# Side-chain substitutions in a minibinder for PDE6δ

The starting design was a 91-residue minibinder modelled against retinal rod rhodopsin-sensitive cGMP 3',5'-cyclic phosphodiesterase subunit delta (PDE6δ).

Target sequence: MADQANRAKTILKGFKLNWMNLRDGESGKVLWQGIDDLSAPGVEHQAQVPKKILKCKSVSREINFSSTEKMEKFRLEQKVFFKGQCLEEWYFEFGFVIPNSTNTWQSLIEAAPENQMMSASVLNGNIVIETKFFDDDLLVSTSTVRLFYV

Starting binder: MYLFPKKVIDVGYNVTELGEVPEEAYERFLEKIRRYLMSKEFRELVEKYKDLPEEELKKIVKKAVNEKVKEFEEEGFRFDPLSVSYREYEN

This is the structural model for those sequences.
């Protein structure tokens, strides 16, 4: 029982996000780059994303990360809150992580039709993304980011 | 990000550098994989086998992606596909 808590701490200490991009999935043009450590727990991070991301038919999220620890099934659960109400929950699965490895994770996200999207002005400052980092069923960390659409 | 996703395709691969590799070669590789995942060829593959058990679909998709990874390797990188997962959402 205490071993799972120690394992989660060990995984987190050995994990490093090297870089992250969001691209328009159709054109491949970079829309946003994550330079700050938005994954750190204990604070509500803030991020500014371009308004035009809401018009993309698809978005490619590209994450490069390193891990000292093996993970059997690295995955993310992300909840999108609007003014505290959960609107969406997303699931992303990388899978097996080799110990002492550097990895690239490409998630291609097909978006809903544009006519179903709220406007940037309504969403600005009102969207909070909660991300839970798991190895299989083991919760490793939880982080939050508030979005501003610029 | 607020997108109401319909489909998510996750591809994970280990990156091993086998020598000096220009940044541009890495970017070209990522672009080719992204285009394949967006392609009609890939969509038809998934549609053909989507009713199989999840583990069988994963094997088929992983094999196809691995073949593309090997086809797209041009320079001193080795890209080893570690996992592929695929998820559809109903809204």

The binder's first strand paired with a target strand through backbone hydrogen bonds. Its N-terminal loop lay among largely nonpolar residues, while its first helix and second strand added side-chain contacts. All structures and binding effects here, however plausible, were computed rather than measured.

Each step altered the best design so far, called the reference. Residues belong to the binder unless marked as the target's.

## The paired strand and its neighbours

Step 1 was I9L, where isoleucine had packed against target L108 and paired with its backbone. The mutant was predicted to bind less avidly than the reference. Leucine kept the backbone bond but lost the packing, suggesting that β-branched isoleucine suited this strand position better.

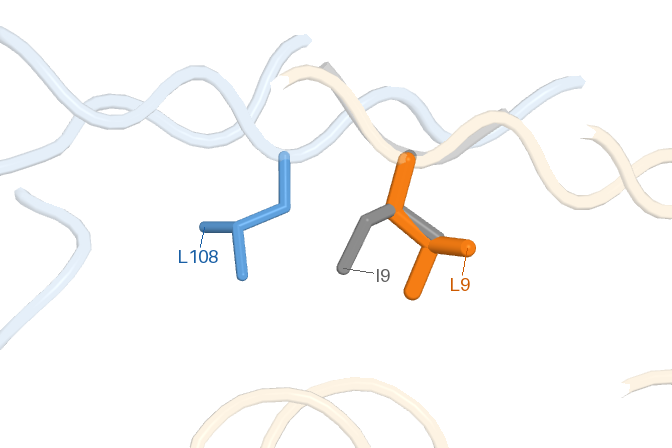
I9L beside target L108, with the old side chain gray, the new one orange and target residues blue. Only one of the repeated predictions is pictured each time, with dashes for its possible hydrogen bonds; the text goes by what most predictions agree on, which may be fewer bonds.

Step 2, F4M, replaced a loop phenylalanine that rested on target E88 and made backbone hydrogen bonds to target E88 and A112. The variant's modelled grip was about as tight as before, so F4 stayed. Methionine kept both bonds and lay against target A112, Q116 and M117, perhaps an even trade in packing.

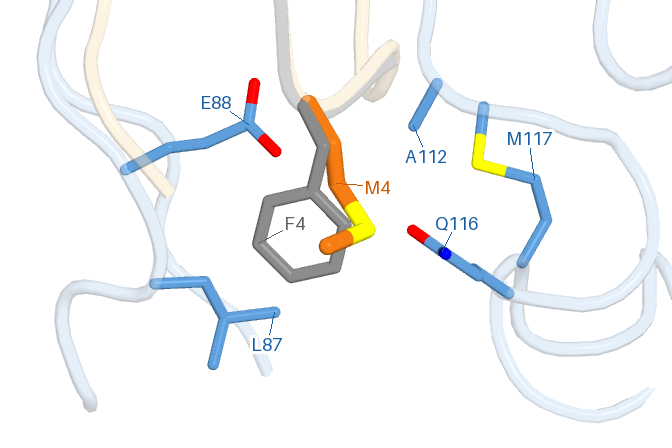
F4M with target L87, E88, A112, Q116 and M117.

Step 3 combined G12E and S83A. G12 had grazed target F94, T104 and W105, while S83, on the second strand, hydrogen-bonded to the backbone of target F94. Taking on both brought a large predicted loss of binding. The complex could not be modelled reliably. Glutamate may have crowded the glycine site, and alanine lacks serine's hydroxyl, but neither effect was isolated.

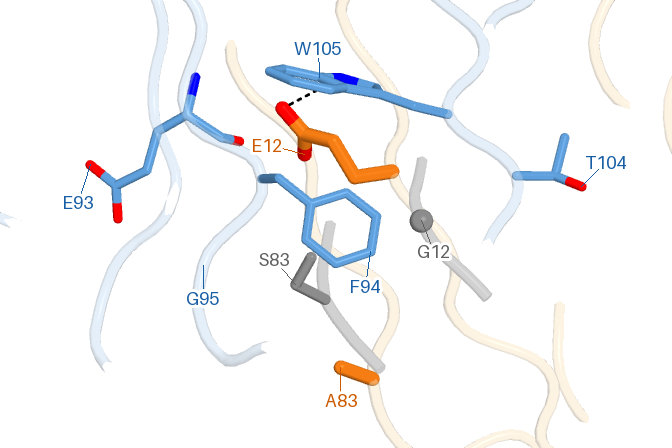
G12E and S83A with target E93, F94, G95, T104 and W105.

Step 4 paired V11I with N14E. V11 had bonded backbone to backbone with target Q106, and N14 had skimmed target S101, T102 and N103. The double mutant was expected to bind less well than the reference. I11 kept the pairing and E14 settled against target S101, so the local contacts did not explain the decline.

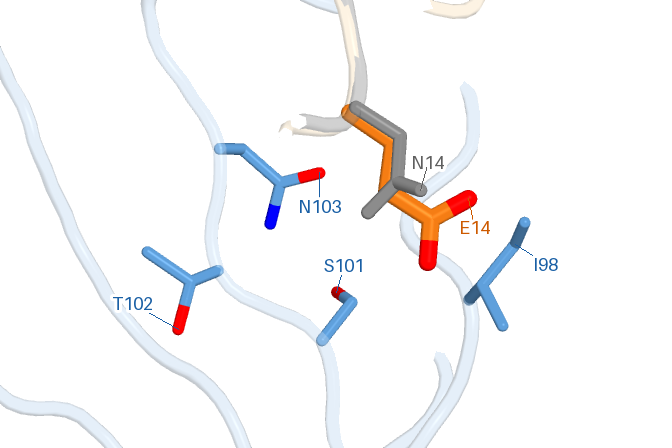
N14E with target I98, S101, T102 and N103.

Step 5 changed that same lightly engaged asparagine alone, as N14L. The computed grip was far tighter, and this variant became the reference. Leucine only brushed the same residues and target I98, while R34 in the first helix gained contacts with target R23, E62 and Q106. A nonpolar side chain may have suited the neighbourhood of target I98, though such light contact hardly explained so large a gain.

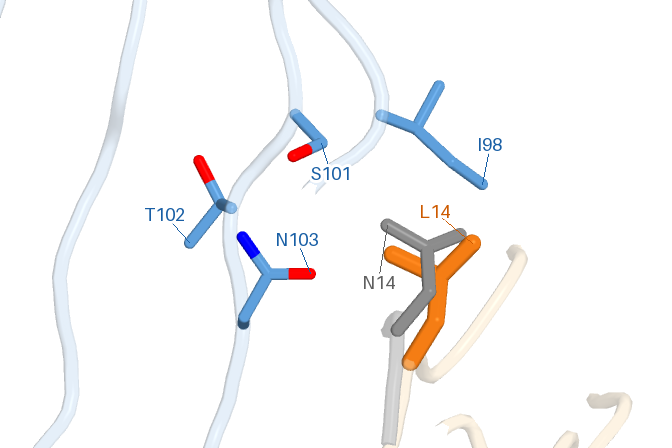
N14L with target I98, S101, T102 and N103.

## The N-terminal loop and the strands

Step 6 was P5M, at a loop proline resting on target W90. The substitution caused a large loss of predicted binding. Methionine reached target W90, F92 and I109, but the first helix lost contacts with target E62 and Q106. Extra local packing may have come at a cost elsewhere.

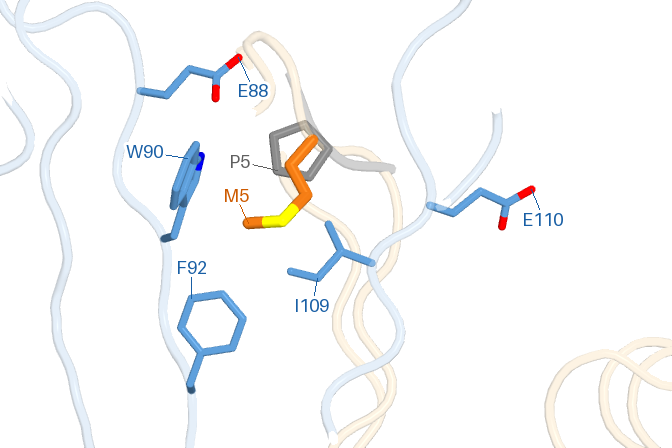
P5M with target E88, W90, F92, I109 and E110.

Step 7, Y13H, replaced a first-strand tyrosine that lay against target T104 and paired with its backbone. The mutant was predicted to bind more weakly than the reference. Histidine kept both interactions, leaving the cause unclear, although its smaller, more polar ring may have covered the surface less well.

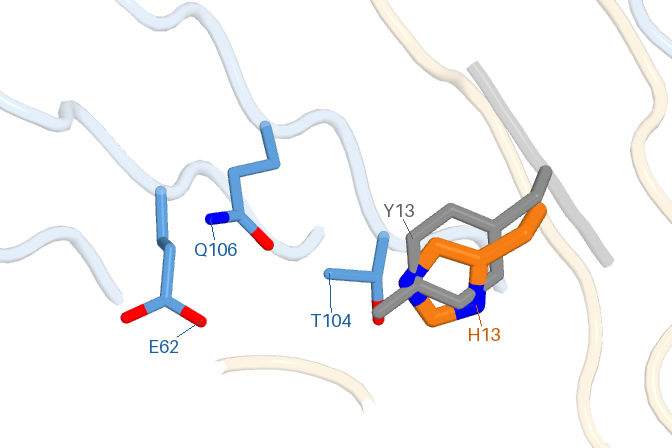
Y13H with target E62, T104 and Q106.

Step 8 introduced G12D and L14E, where glycine had lightly touched target F94, T104 and W105, and leucine the patch around target I98. The variant's modelled grip was far looser. D12 pressed on target F94 and W105, while E14 made only glancing contact. Placing a carboxylate against aromatic rings and giving up the leucine could each have been costly.

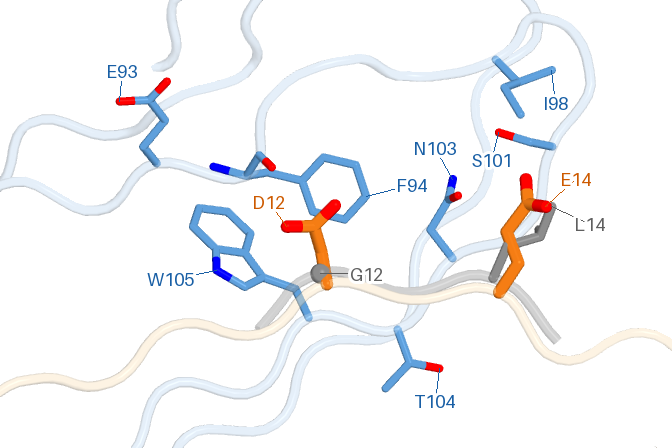
G12D and L14E with target F94, I98, S101, N103 and W105.

Step 9 joined Y2N in the loop with S85D in the second strand. Y2 had grazed target I53, V59, E88 and W90, and S85 had scarcely met target E93. Together they produced a steep predicted drop in binding. N2 lay against target A111, and D85 sat close to the likewise negative target E93. Charge repulsion was a plausible cause, as was removal of the aromatic ring.

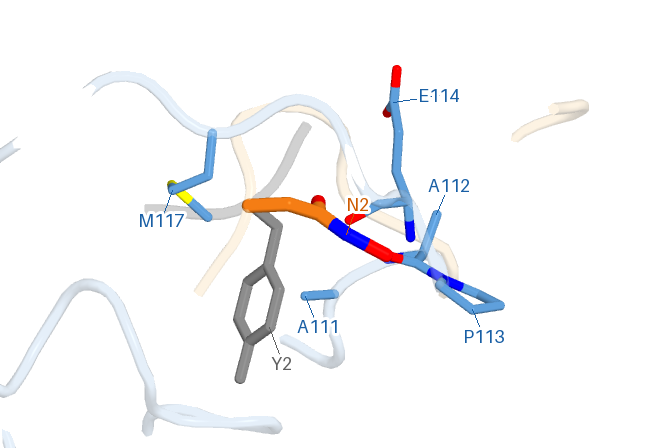
Y2N, with the old binder overlaid on the new pose, near target A111, A112, P113, E114 and M117.

## The first helix and the target's sheet

Step 10 was M38F, at a helix methionine touching target R23, G25 and S60. The mutant was expected to bind far less avidly than the reference. Phenylalanine retained target R23 and S60 but lost target G25, and R34 lost its backbone bond to target Q106. The rigid ring probably fitted less readily than a flexible chain.

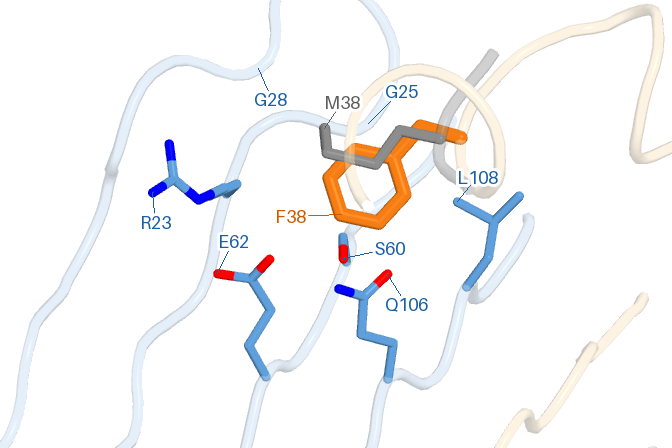
M38F with target R23, G25, S60 and Q106.

Step 11, D10E, lengthened a first-strand aspartate that lay on target F92 and hydrogen-bonded to target W105, S107 and the E93 backbone. The computed grip was tighter, and D10E joined N14L in the reference. Glutamate kept those interactions and added packing against target W105 and S107. Its extra methylene apparently improved the fit while preserving the carboxylate's bonds.

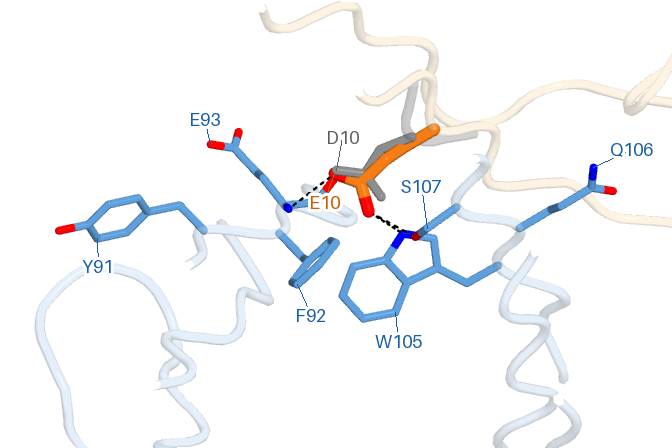
D10E with target F92, E93, W105 and S107.

Step 12 was Y89E, at a second-strand tyrosine that then only brushed target W90 and Y91. Predicted binding was essentially unchanged, and Y89 was retained. Glutamate made no lasting target contact, suggesting that this position contributed little.

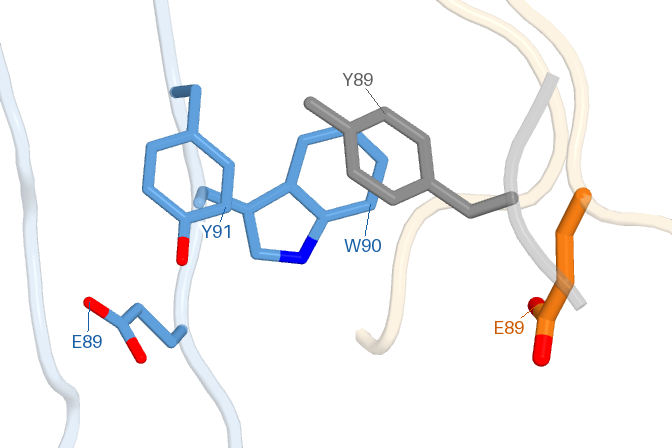
Y89E with target E89, W90 and Y91.

Step 13, M38W, returned to the methionine, now nestled against target R23, G25, G28 and S60. The mutant was predicted to bind much more weakly than the reference. Tryptophan met target S58 and L108 instead, and R34 lost its packing on target E62. As with phenylalanine, the ring seemed too bulky for methionine's place.

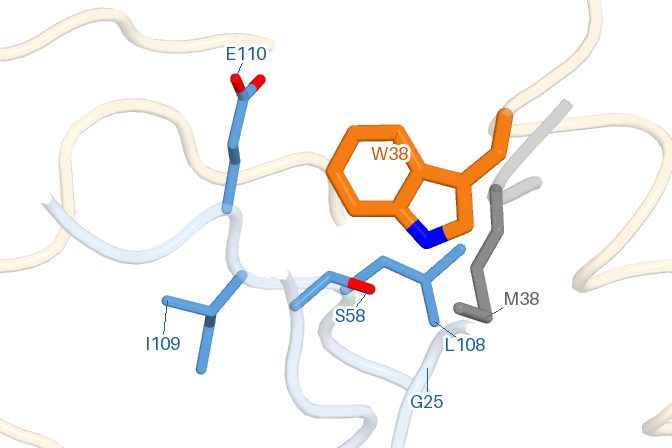
M38W, with the old binder overlaid on the new pose, near target G25, S58 and L108.

## The first strand and the loop leading into it

Step 14 was V11K, at the valine whose backbone paired with target Q106. The variant's predicted grip was far looser, and no dependable bound arrangement emerged. With no contacts to inspect, one could only infer that a long, charged side chain disturbed a site suited to compact, strand-favoring valine.

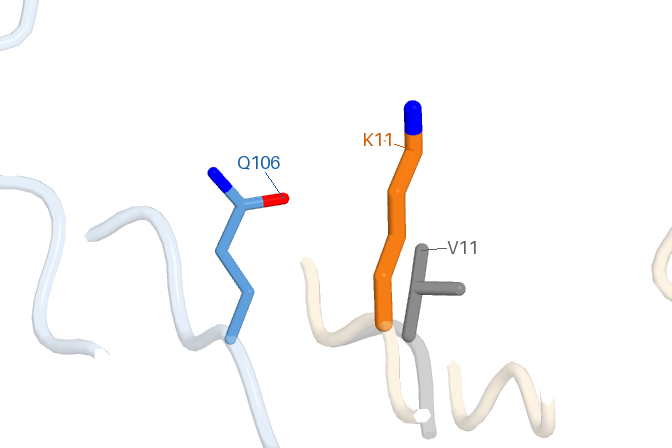
V11K with target Q106.

Step 15 combined P5M and V65L. P5 had rested on target W90 and I109, while V65, in the third helix, had no persistent target contact. The pair improved predicted binding and was carried forward. M5 packed against target W90, F92 and I109, F4 gained contacts with target W90 and M117, and L65 still did not engage the target. P5M alone had fared badly, so L65 may have helped from within the binder. However, D10E had also arrived since then, and V65L was never tried alone, so no single substitution could take the credit.

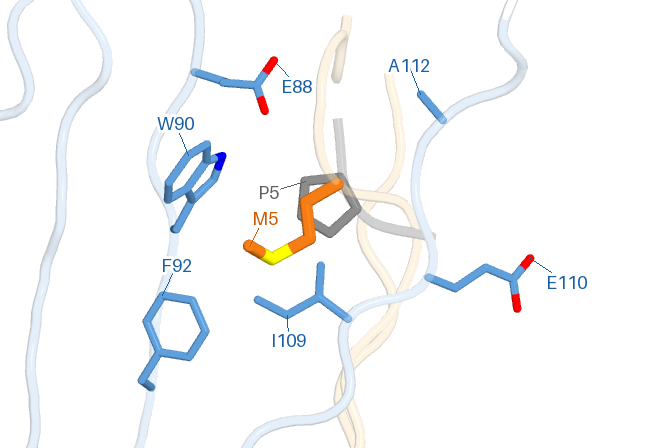
P5M with target E88, W90, F92, I109, E110 and A112.

## The whole interface

The best design carried P5M, D10E, N14L and V65L. It was predicted to bind far better than the start, with a confidently modelled interface.

Final binder: MYLFMKKVIEVGYLVTELGEVPEEAYERFLEKIRRYLMSKEFRELVEKYKDLPEEELKKIVKKALNEKVKEFEEEGFRFDPLSVSYREYEN

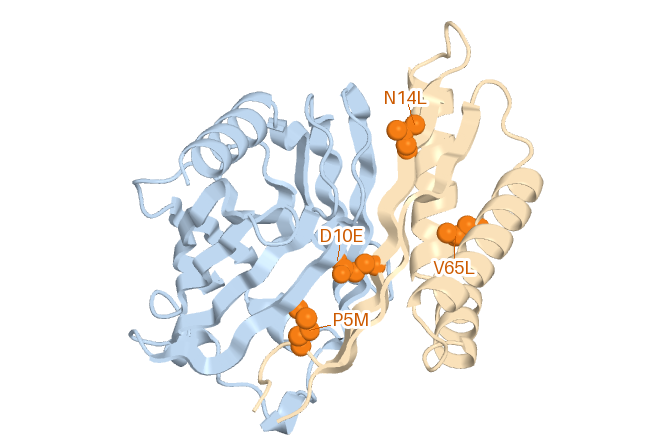
The final complex, with the target pale blue, the binder pale orange and the side chains changed from the start as orange spheres.

The predictions favored a binder strand paired along target T104 to E110, with isoleucine at 9, valine at 11, tyrosine at 13 and leucine at 14. Glutamate at 10 supplied hydrogen bonds to target E93, W105 and S107. Nonpolar loop residues 4 and 5 covered the area around target W90, although methionine at 5 was favored only alongside E10 and L65. Position 38 preferred flexible methionine, whereas position 4 tolerated methionine and position 89 glutamate.

The predictions argued against aromatic rings at 38 and lysine at 11. Acidic residues at 12, 14 and 85 also looked best avoided, though each was seen only in double substitutions.